# Fitting an antibody to the loops and strands of LpoB

How can one antibody surface suit a site that mixes positive charges, negative charges, greasy side chains and exposed backbone? Each polar group it covers loses water and needs a replacement partner, and a charge that suits one patch may repel the next. The site here belongs to the penicillin-binding protein activator LpoB from Lentisphaeria, and the sequence may represent just one domain.

Target sequence: MPKLIFFTLMLVLMTSCGTTARMIEIGSDEDLTTISSIDPRDWQKAAADSISAMLESGALKRADGRKNVVMISRIRNYTLQHLDSRLLTAKMRQAILASGQAIVTSAIGNSSNIDLAVRRIRDKEYDDLFDQSTVQKRGTVIAPDLSLSGSITQQTTVQGRTEESYFVFHLVLTDLKTGLALWENNVEIAKQGTHSIFE

Starting antibody Fv: VH: EVQLVESGGGLVQPGGSLRLSCAASGFTLSDFGASWVRQAPGKGLEWVASIDLDEGTIDYADSVKGRFTISADTSKNTAYLQMNSLRAEDTAVYYCARHVENSELIVLWGQGTLVTVSS VL: DIQMTQSPSSLSASVGDRVTITCRASQDDKRAVAWYQQKPGKAPKLLIYSGSNLLSGVPSRFSGSGSGTDFTLTISSLQPEDFATYYCQQLGDDGPTFGQGTKVEIK

The predicted pose of the binder on its target:
Amino acid sequence: MPKLIFFTLMLVLMTSCGTTARMIEIGSDEDLTTISSIDPRDWQKAAADSISAMLESGALKRADGRKNVVMISRIRNYTLQHLDSRLLTAKMRQAILASGQAIVTSAIGNSSNIDLAVRRIRDKEYDDLFDQSTVQKRGTVIAPDLSLSGSITQQTTVQGRTEESYFVFHLVLTDLKTGLALWENNVEIAKQGTHSIFE
Amino acid sequence: EVQLVESGGGLVQPGGSLRLSCAASGFTLSDFGASWVRQAPGKGLEWVASIDLDEGTIDYADSVKGRFTISADTSKNTAYLQMNSLRAEDTAVYYCARHVENSELIVLWGQGTLVTVSS
Amino acid sequence: DIQMTQSPSSLSASVGDRVTITCRASQDDKRAVAWYQQKPGKAPKLLIYSGSNLLSGVPSRFSGSGSGTDFTLTISSLQPEDFATYYCQQLGDDGPTFGQGTKVEIK
């Protein structure tokens, strides 16, 4: 790599999440090594691991054998990392539906999990489009039983030239009848880099 | 260079309308969230509206709900604030701001455009 | 809505002084607070995110702390370039809410 004489590739120590992180280049004139660009696949794997843990825990299952109706809420980002929350929540929805353990509503939730047709077919604005004997009546949409929501947080520590970023992908499954958390999970990703040694 | 440039400010009468533009350069606006934050003369910062193009959500402050509309045209890499039924208390410098996705964190600010609502 | 109350509204200090600015939320439900610096005639800029994380390039004399409803921004040794107004911002489920600002004047 003859063009990148100031760049250092470093292995970032991974914790239990199994995600590999790396440092690619120095990003700014403040002499910081750019180490904290989380690969989108790291977030996808964290989400997949969390959903697998939820499914294995039985948190979606009911004692009466009926399926819970789940809404997927937003994943809030408290970091400076880029996060494609639409892709993440779509994959979470897909994994939950594929498991057969629960039904995911399209009537309410984050934008990537809403189908506006549910509202529009019931809205008088669209009455001219439909045979009214076939239109779904108001008050027939099933309310969700559970909400799946999440966040990403970061803690950064600097010691000398070493910077360590500690990222947590957090999911919570909340019972909407009671407001109680039924299940939660953290997936942790550690990234480490240095300010340039030779600067 | 990564930047936000606001335009469309000016003097308007109460009850009037004005459309602000926020042109993004050096990055793709649809990858991020954007908001409008205003600052009345000699006053603090007040959030006005947000659009998260990645999440597809829109939120408004109660003080402007029903009067202001935030939107974006991704083909022009530009966010907009349509301001209707303007009042004297809407007089402020209006900043465009880029958010981290799904977050209220603001990492990039424009330089602002002045809106004056006065008879 | 959550209200963010800053104190003091203004202060004067000498170069080298330790300065502390506080921000109080009306409800205890979030731990993520951001701090912004605004110099006269300029747009604000982010200093601290998620309570205590310094943005790259922010001097280490700046620090953030706090929990529950009470949060602080500390400048351990005030410098002439730190003359500015500082704003806290709540990060959480209820849209962004700013404190009313604290003006720091250098003697």

Residues are numbered sequentially along each chain. All structures and binding outcomes here come from computation, not measurement. Each step mutates the best design so far, called the reference, and its mutations are kept only if the variant takes over that role.

## CDR-H3 and the light-chain loops

What happens when heavy-chain Leu105 to Trp and Val107 to Ser, in CDR-H3, join light-chain Asp93 to Asn, in CDR-L3? The variant is predicted to bind worse, and its placement is uncertain. In the reference, both heavy-chain residues graze target Leu80, while Asp93 forms a salt bridge with target Arg76. Added bulk, lost nonpolar surface or the missing charge could each be responsible.

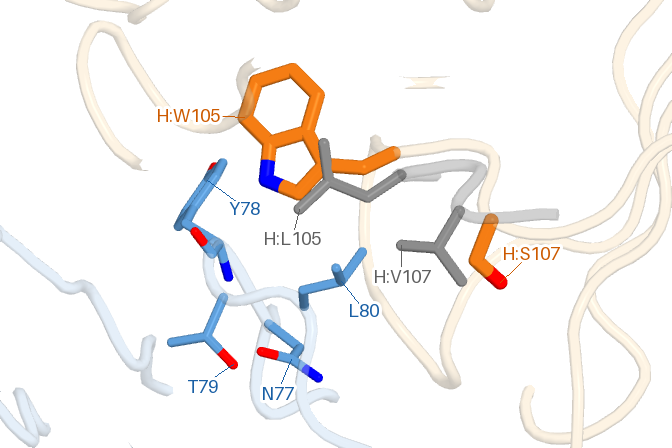
Heavy-chain Leu105 to Trp and Val107 to Ser near target Asn77 to Leu80, with old side chains gray, new ones orange and target residues blue. Each close-up shows one of several predicted models, with close polar atoms joined by dashes; only those that persist from model to model count as bonds in the text.

How does heavy-chain Leu105 to Phe fare alongside light-chain Ser52 to Thr and Asn53 to Ser, in CDR-L2? It comes out behind in the prediction, with no dependable binding geometry. Ser52 normally hydrogen-bonds to target Gln155, and Asn53 to the backbone of target Gln154 and Thr156. The mutations may disturb those bonds, or an aromatic ring may fit poorly at 105.

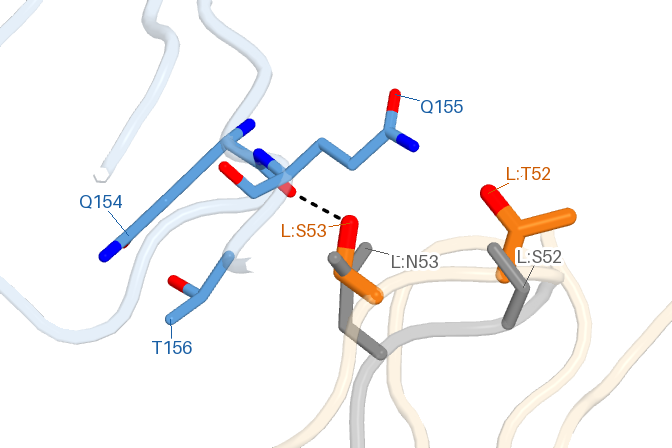
Light-chain Asn53 to Ser and Ser52 to Thr beside target Gln154, Gln155 and Thr156.

What about heavy-chain Glu101 to Arg, in CDR-H3, with light-chain Arg31 to Lys, in CDR-L1? The pair is predicted to bind better and enters the reference. Like the glutamate, Arg101 makes a backbone hydrogen bond to target Asn77, but it also lies along target His82, Leu83 and Asp84, forming a salt bridge with the last. That charge pairing plausibly outweighs the nearness of target Arg86. Lys31 brushes target Tyr78, where arginine had no lasting contact, so it may contribute too.

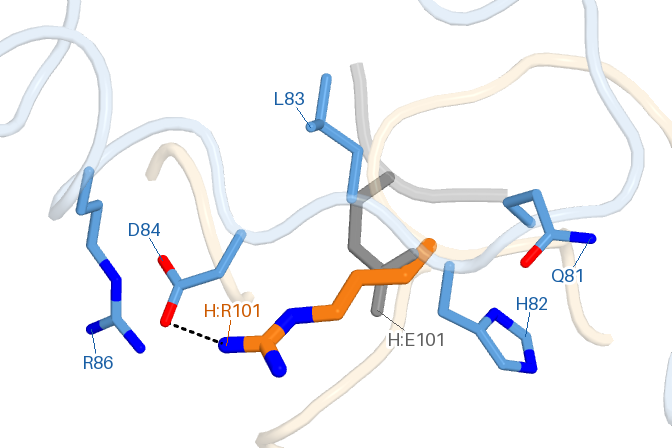
Heavy-chain Glu101 to Arg beside target His82, Leu83, Asp84 and Arg86.

## CDR-L2 and the outer heavy-chain loops

What follows from heavy-chain Phe32 to Trp, in CDR-H1, plus light-chain Tyr49 to Thr and Asn53 to Tyr? This is a far poorer predicted binder, and it cannot be placed reliably. In the reference, Phe32 rests against target His82, the framework residue Tyr49 covers target Thr79 and Leu80, and Asn53 bonds to target backbone. Threonine probably cannot replace the ring's broad surface, and the two enlarged residues may crowd their neighbours.

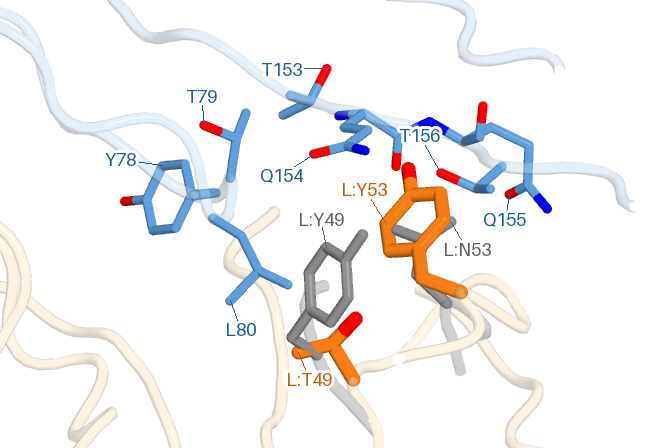
Light-chain Asn53 to Tyr and Tyr49 to Thr near target Tyr78 to Leu80 and Thr153 to Thr156, with the variant laid onto the earlier pose.

How do heavy-chain Gly56 to Asp, in CDR-H2, and light-chain Leu55 to Ile and Gly92 to Pro compare? They are predicted to be damaging, and the arrangement of the complex is doubtful. Before mutation, Gly56 skims target Ser111, Leu55 leans on target Leu80, and the Gly92 backbone bonds to target Arg76. Replacing glycines restricts loop shape, and proline also removes a backbone NH, but no single cause is isolated.

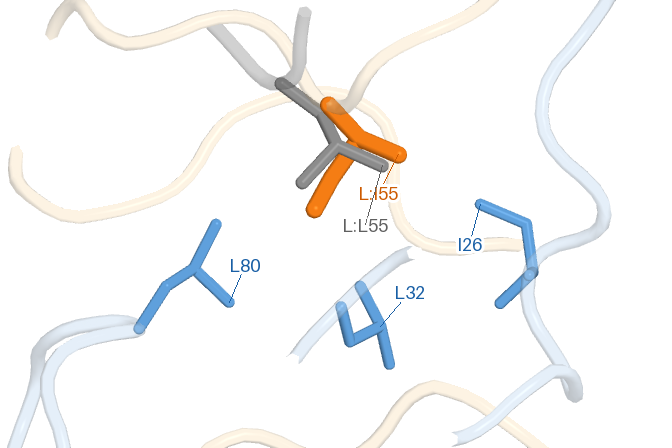
Light-chain Leu55 to Ile near target Ile26, Leu32 and Leu80.

What comes of heavy-chain Glu55 to Gln, in CDR-H2, and Arg98 to Tyr, in CDR-H3? The pair is predicted to be tolerated, with no gain, so the reference stays. Gln55 keeps hydrogen bonds with target Ser85 and Ser111, though one to the Ser111 backbone goes. Tyr98 gives up the salt bridge to target Asp29, and the antibody shifts. Neither charge appears essential at this stage.

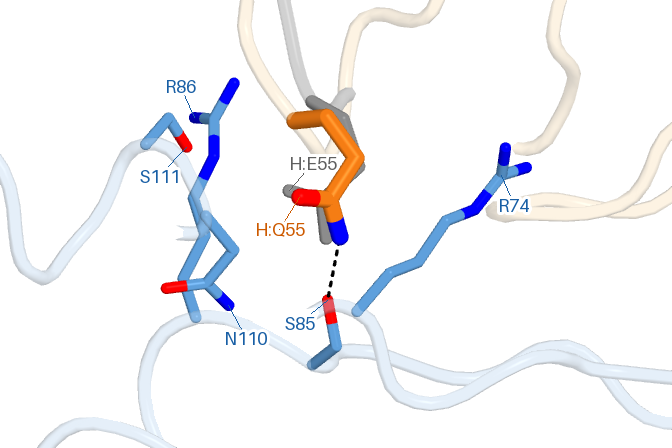
Heavy-chain Glu55 to Gln among target Arg74, Ser85, Arg86, Asn110 and Ser111.

## CDR-H3 and CDR-L3

What is the effect of heavy-chain Leu105 to Val and Val107 to Thr with light-chain Asp93 to Ser? The design is predicted to bind worse, without a trustworthy pose. Leu105 had lightly contacted target Tyr78, Thr79 and Leu80, Val107 had approached target Gly27 and Leu80, and Asp93 had paired with target Arg76. Both larger and smaller replacements for Leu105 now feature in setbacks, hinting at a shape preference, though always alongside other mutations.

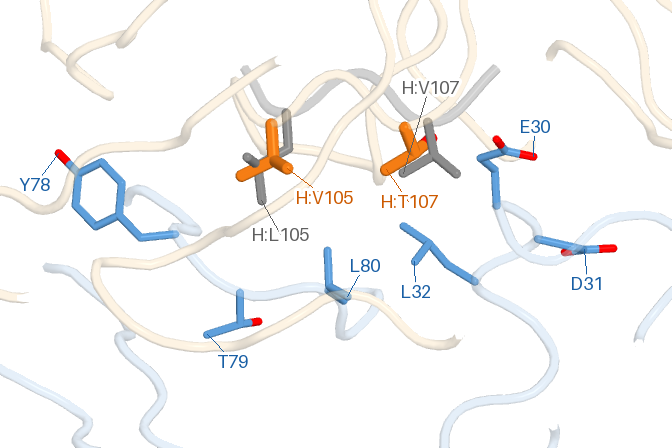
Heavy-chain Leu105 to Val and Val107 to Thr near target Leu32, Tyr78, Thr79 and Leu80.

Where do light-chain Lys30 to Tyr, in CDR-L1, and Pro96 to Tyr, in CDR-L3, lead? They give a better predicted binder, which becomes the reference. Neither position holds a steady target contact before or after, so direct contacts do not explain it. The antibody repositions, bringing target Arg74 into a hydrogen bond with heavy-chain Thr57 and a salt bridge with heavy-chain Asp59, while heavy-chain Phe32 leaves target His82. An indirect effect on loop shape is possible.

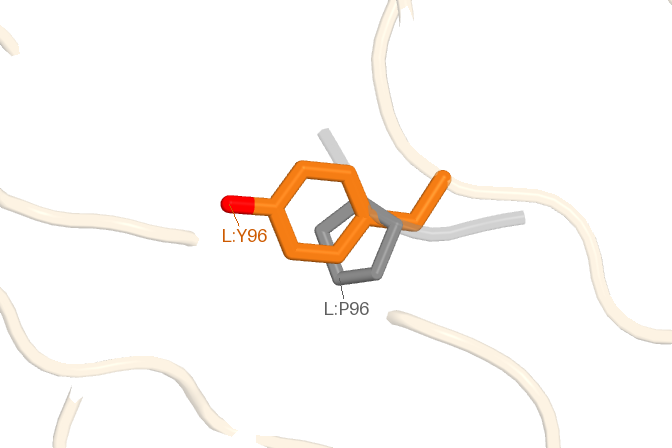
Light-chain Pro96 to Tyr, with the old binder laid onto the new pose and no target residue close enough to draw.

What results from heavy-chain Ser103 to Asn and light-chain Leu91 to Val? The variant falls far behind in the prediction and has no well-defined placement. Ser103 had bonded to the backbone of target Asn77 and Thr79, and Leu91 had nestled against target Tyr78. Asparagine may be too long for those bonds, or valine too short to reach the ring.

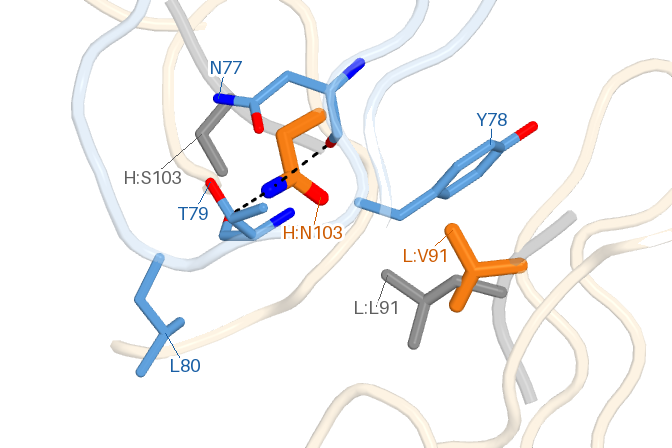
Heavy-chain Ser103 to Asn and light-chain Leu91 to Val around target Asn77 to Leu80.

And heavy-chain Val100 to Ala and Asn102 to Gly with light-chain Asn53 to Ser? This set comes out ahead in the prediction and is carried into the reference. Ala100 only grazes the target Leu80 that valine pressed against, and Gly102 releases target Leu83 while keeping its backbone bond to target Asn77. Ser53 hydrogen-bonds to target Gln154 and Thr156, which Asn53 by now scarcely reached. Light-chain Tyr49 and Ser52 gain bonds to target Thr33 and Thr156, respectively. Smaller side chains may allow closer seating, though Ser53 also appeared in the second step's poorer variant, so context seems to matter.

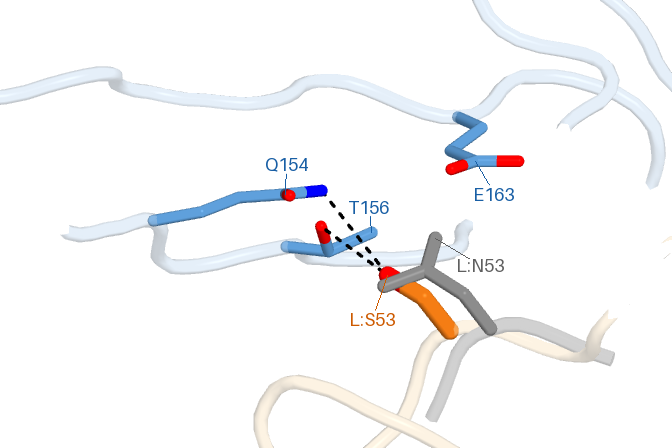
Light-chain Asn53 to Ser beside target Gln154, Thr156 and Glu163.

## The heavy-chain loops and CDR-L1

How does the design respond to heavy-chain Ala100 to His and light-chain Lys31 to Ser? It is predicted to bind much worse. His100 turns alanine's light touch on target Leu80 into packing and a hydrogen bond to its backbone. However, Ser31 loses lysine's contact with target Tyr78 and Thr153, and heavy-chain Glu55, Thr57 and Asp59 lose contacts with target Ser111, Arg74 and Arg76, respectively. The local gain apparently cannot offset these scattered losses.

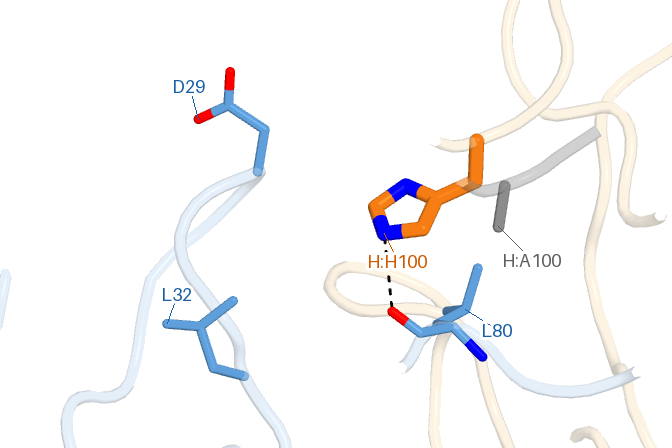
Heavy-chain Ala100 to His near target Asp29, Leu32 and Leu80.

Do heavy-chain Phe32 to Leu and Leu108 to Thr, the latter in CDR-H3, make a difference? Predicted binding is about level, and the reference stands. Phe32 now only skims target Asp29, and Leu32 loses even that, while position 108 has no lasting contact either way. Both seem peripheral in this pose.

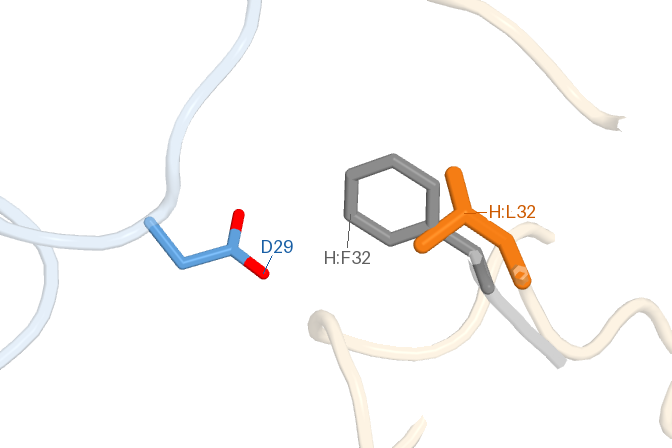
Heavy-chain Phe32 to Leu near target Asp29.

What do heavy-chain Glu55 to Tyr and Glu104 to Asp, the latter in CDR-H3, produce? They are predicted to be very damaging. Tyr55 keeps the bond to target Ser85 and meets target Arg74, but drops the bond to target Ser111. Where Glu104 lay along target Arg76, Asn77 and Tyr78, Asp104 forms salt bridges with target Arg74 and Arg76. The antibody also shifts, parting heavy-chain Val107 from target Leu32 and light-chain Tyr49 from target Thr33. New charge pairs seemingly do not compensate for poorer overall fit.

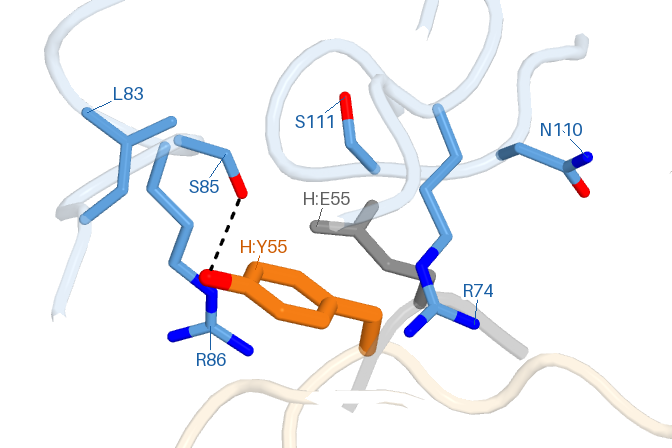
Heavy-chain Glu55 to Tyr among target Arg74, Ser85, Arg86 and Ser111.

## CDR-L3 and the middle of CDR-H3

How do light-chain Gly92 to His and Asp93 to Ser turn out? They are predicted to be tolerated but do not replace the reference. His92 trades a backbone hydrogen bond with target Tyr78 for a glancing contact. Ser93, like Asp93 in this pose, scarcely reaches target Arg76 and Tyr78. With the earlier salt bridge already gone, the charge at 93 looks dispensable.

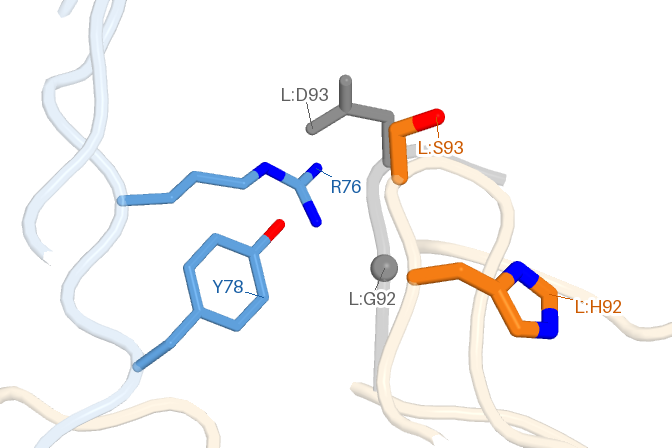
Light-chain Asp93 to Ser and Gly92 to His beside target Arg76 and Tyr78.

What if heavy-chain Arg101 to Glu accompanies light-chain Lys31 to Pro and Asp93 to Ser? The result is a much poorer predicted binder. Arg101 by now contacts target Asp29 and His82, whereas Glu101 keeps only His82, perhaps repelled by the aspartate. Pro31 loses target Tyr78 and Thr153, and Ser93 gains a backbone bond to target Arg76. The antibody moves, breaking the salt bridge from heavy-chain Asp54 to target Arg86. Since Ser93 was just part of a tolerated pair, positions 101 and 31 are the likelier causes.

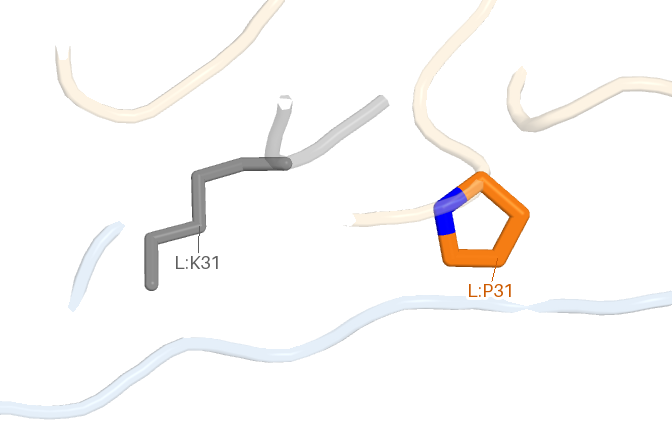
Light-chain Lys31 to Pro, with the old binder laid onto the new pose and no target residue near enough to draw.

What is the outcome of heavy-chain Gly102 to Lys with light-chain Asp93 to Gln? The variant comes out behind in the prediction. Lys102 retains the backbone bond to target Asn77 but puts a positive charge near target Arg86, while Gln93 stays as marginal as aspartate. Heavy-chain Arg98 and Arg101 lose their bonds to target Asp29. Repulsion or bulk at 102 may be unsettling the loop.

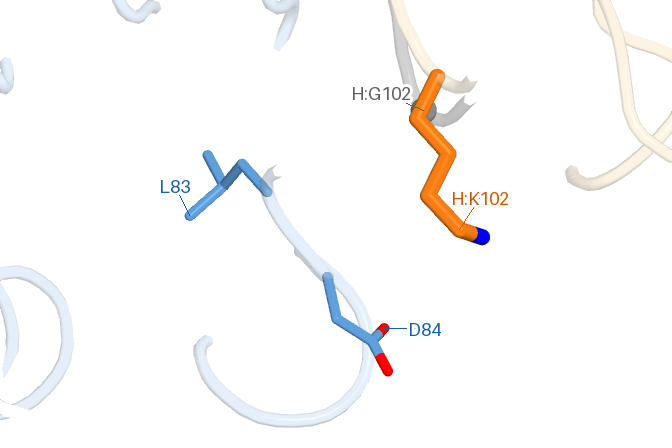
Heavy-chain Gly102 to Lys near target Leu83 and Asp84.

## What LpoB asks of a binder

The best design carries heavy-chain Val100 to Ala, Glu101 to Arg and Asn102 to Gly, with light-chain Lys30 to Tyr, Arg31 to Lys, Asn53 to Ser and Pro96 to Tyr. It is predicted to bind far better than the start, with a confidently modelled interface.

Its sequence is: VH: EVQLVESGGGLVQPGGSLRLSCAASGFTLSDFGASWVRQAPGKGLEWVASIDLDEGTIDYADSVKGRFTISADTSKNTAYLQMNSLRAEDTAVYYCARHARGSELIVLWGQGTLVTVSS VL: DIQMTQSPSSLSASVGDRVTITCRASQDDYKAVAWYQQKPGKAPKLLIYSGSSLLSGVPSRFSGSGSGTDFTLTISSLQPEDFATYYCQQLGDDGYTFGQGTKVEIK

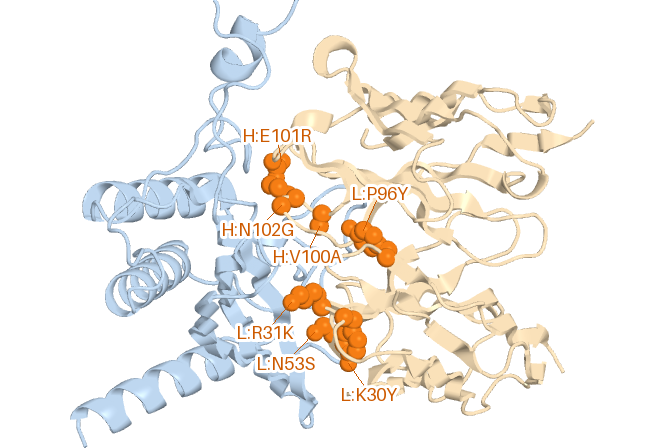
The whole final complex, with the target pale blue, the binder pale orange and side chains that differ from the start as orange spheres.

Although no mutation was tested alone, the predictions favor an interface centred on target Asn77 to Leu80. Heavy-chain Gly102, Ser103 and Glu104 supply hydrogen bonds there, largely through backbone. Heavy-chain Leu105 and light-chain Tyr49, Leu91 and the long side chain of Lys31 cover target Tyr78 and Leu80, while heavy-chain Val107 and light-chain Leu55 give target Leu32 nonpolar partners.

Around this core, the predictions favor acidic heavy-chain residues at 52, 54 and 59 facing target Arg74, Arg76 and Arg86, and heavy-chain Arg101 near target Asp29. Small hydroxyl groups at light-chain 52 and 53 suit target Gln154 and Thr156, and a glutamate or glutamine at heavy-chain 55 suits target Ser85 and Ser111. The light-chain tyrosines at 30 and 96 are favored as a pair despite lacking steady contacts.

The predictions argue against bulk at heavy-chain 100 and 102, an acid at heavy-chain 101, resizing heavy-chain Leu105 or Ser103, and shortening light-chain Lys31, Tyr49 or Leu91. Above all, they favor preserving the fit across the whole site over gaining a bond in one corner.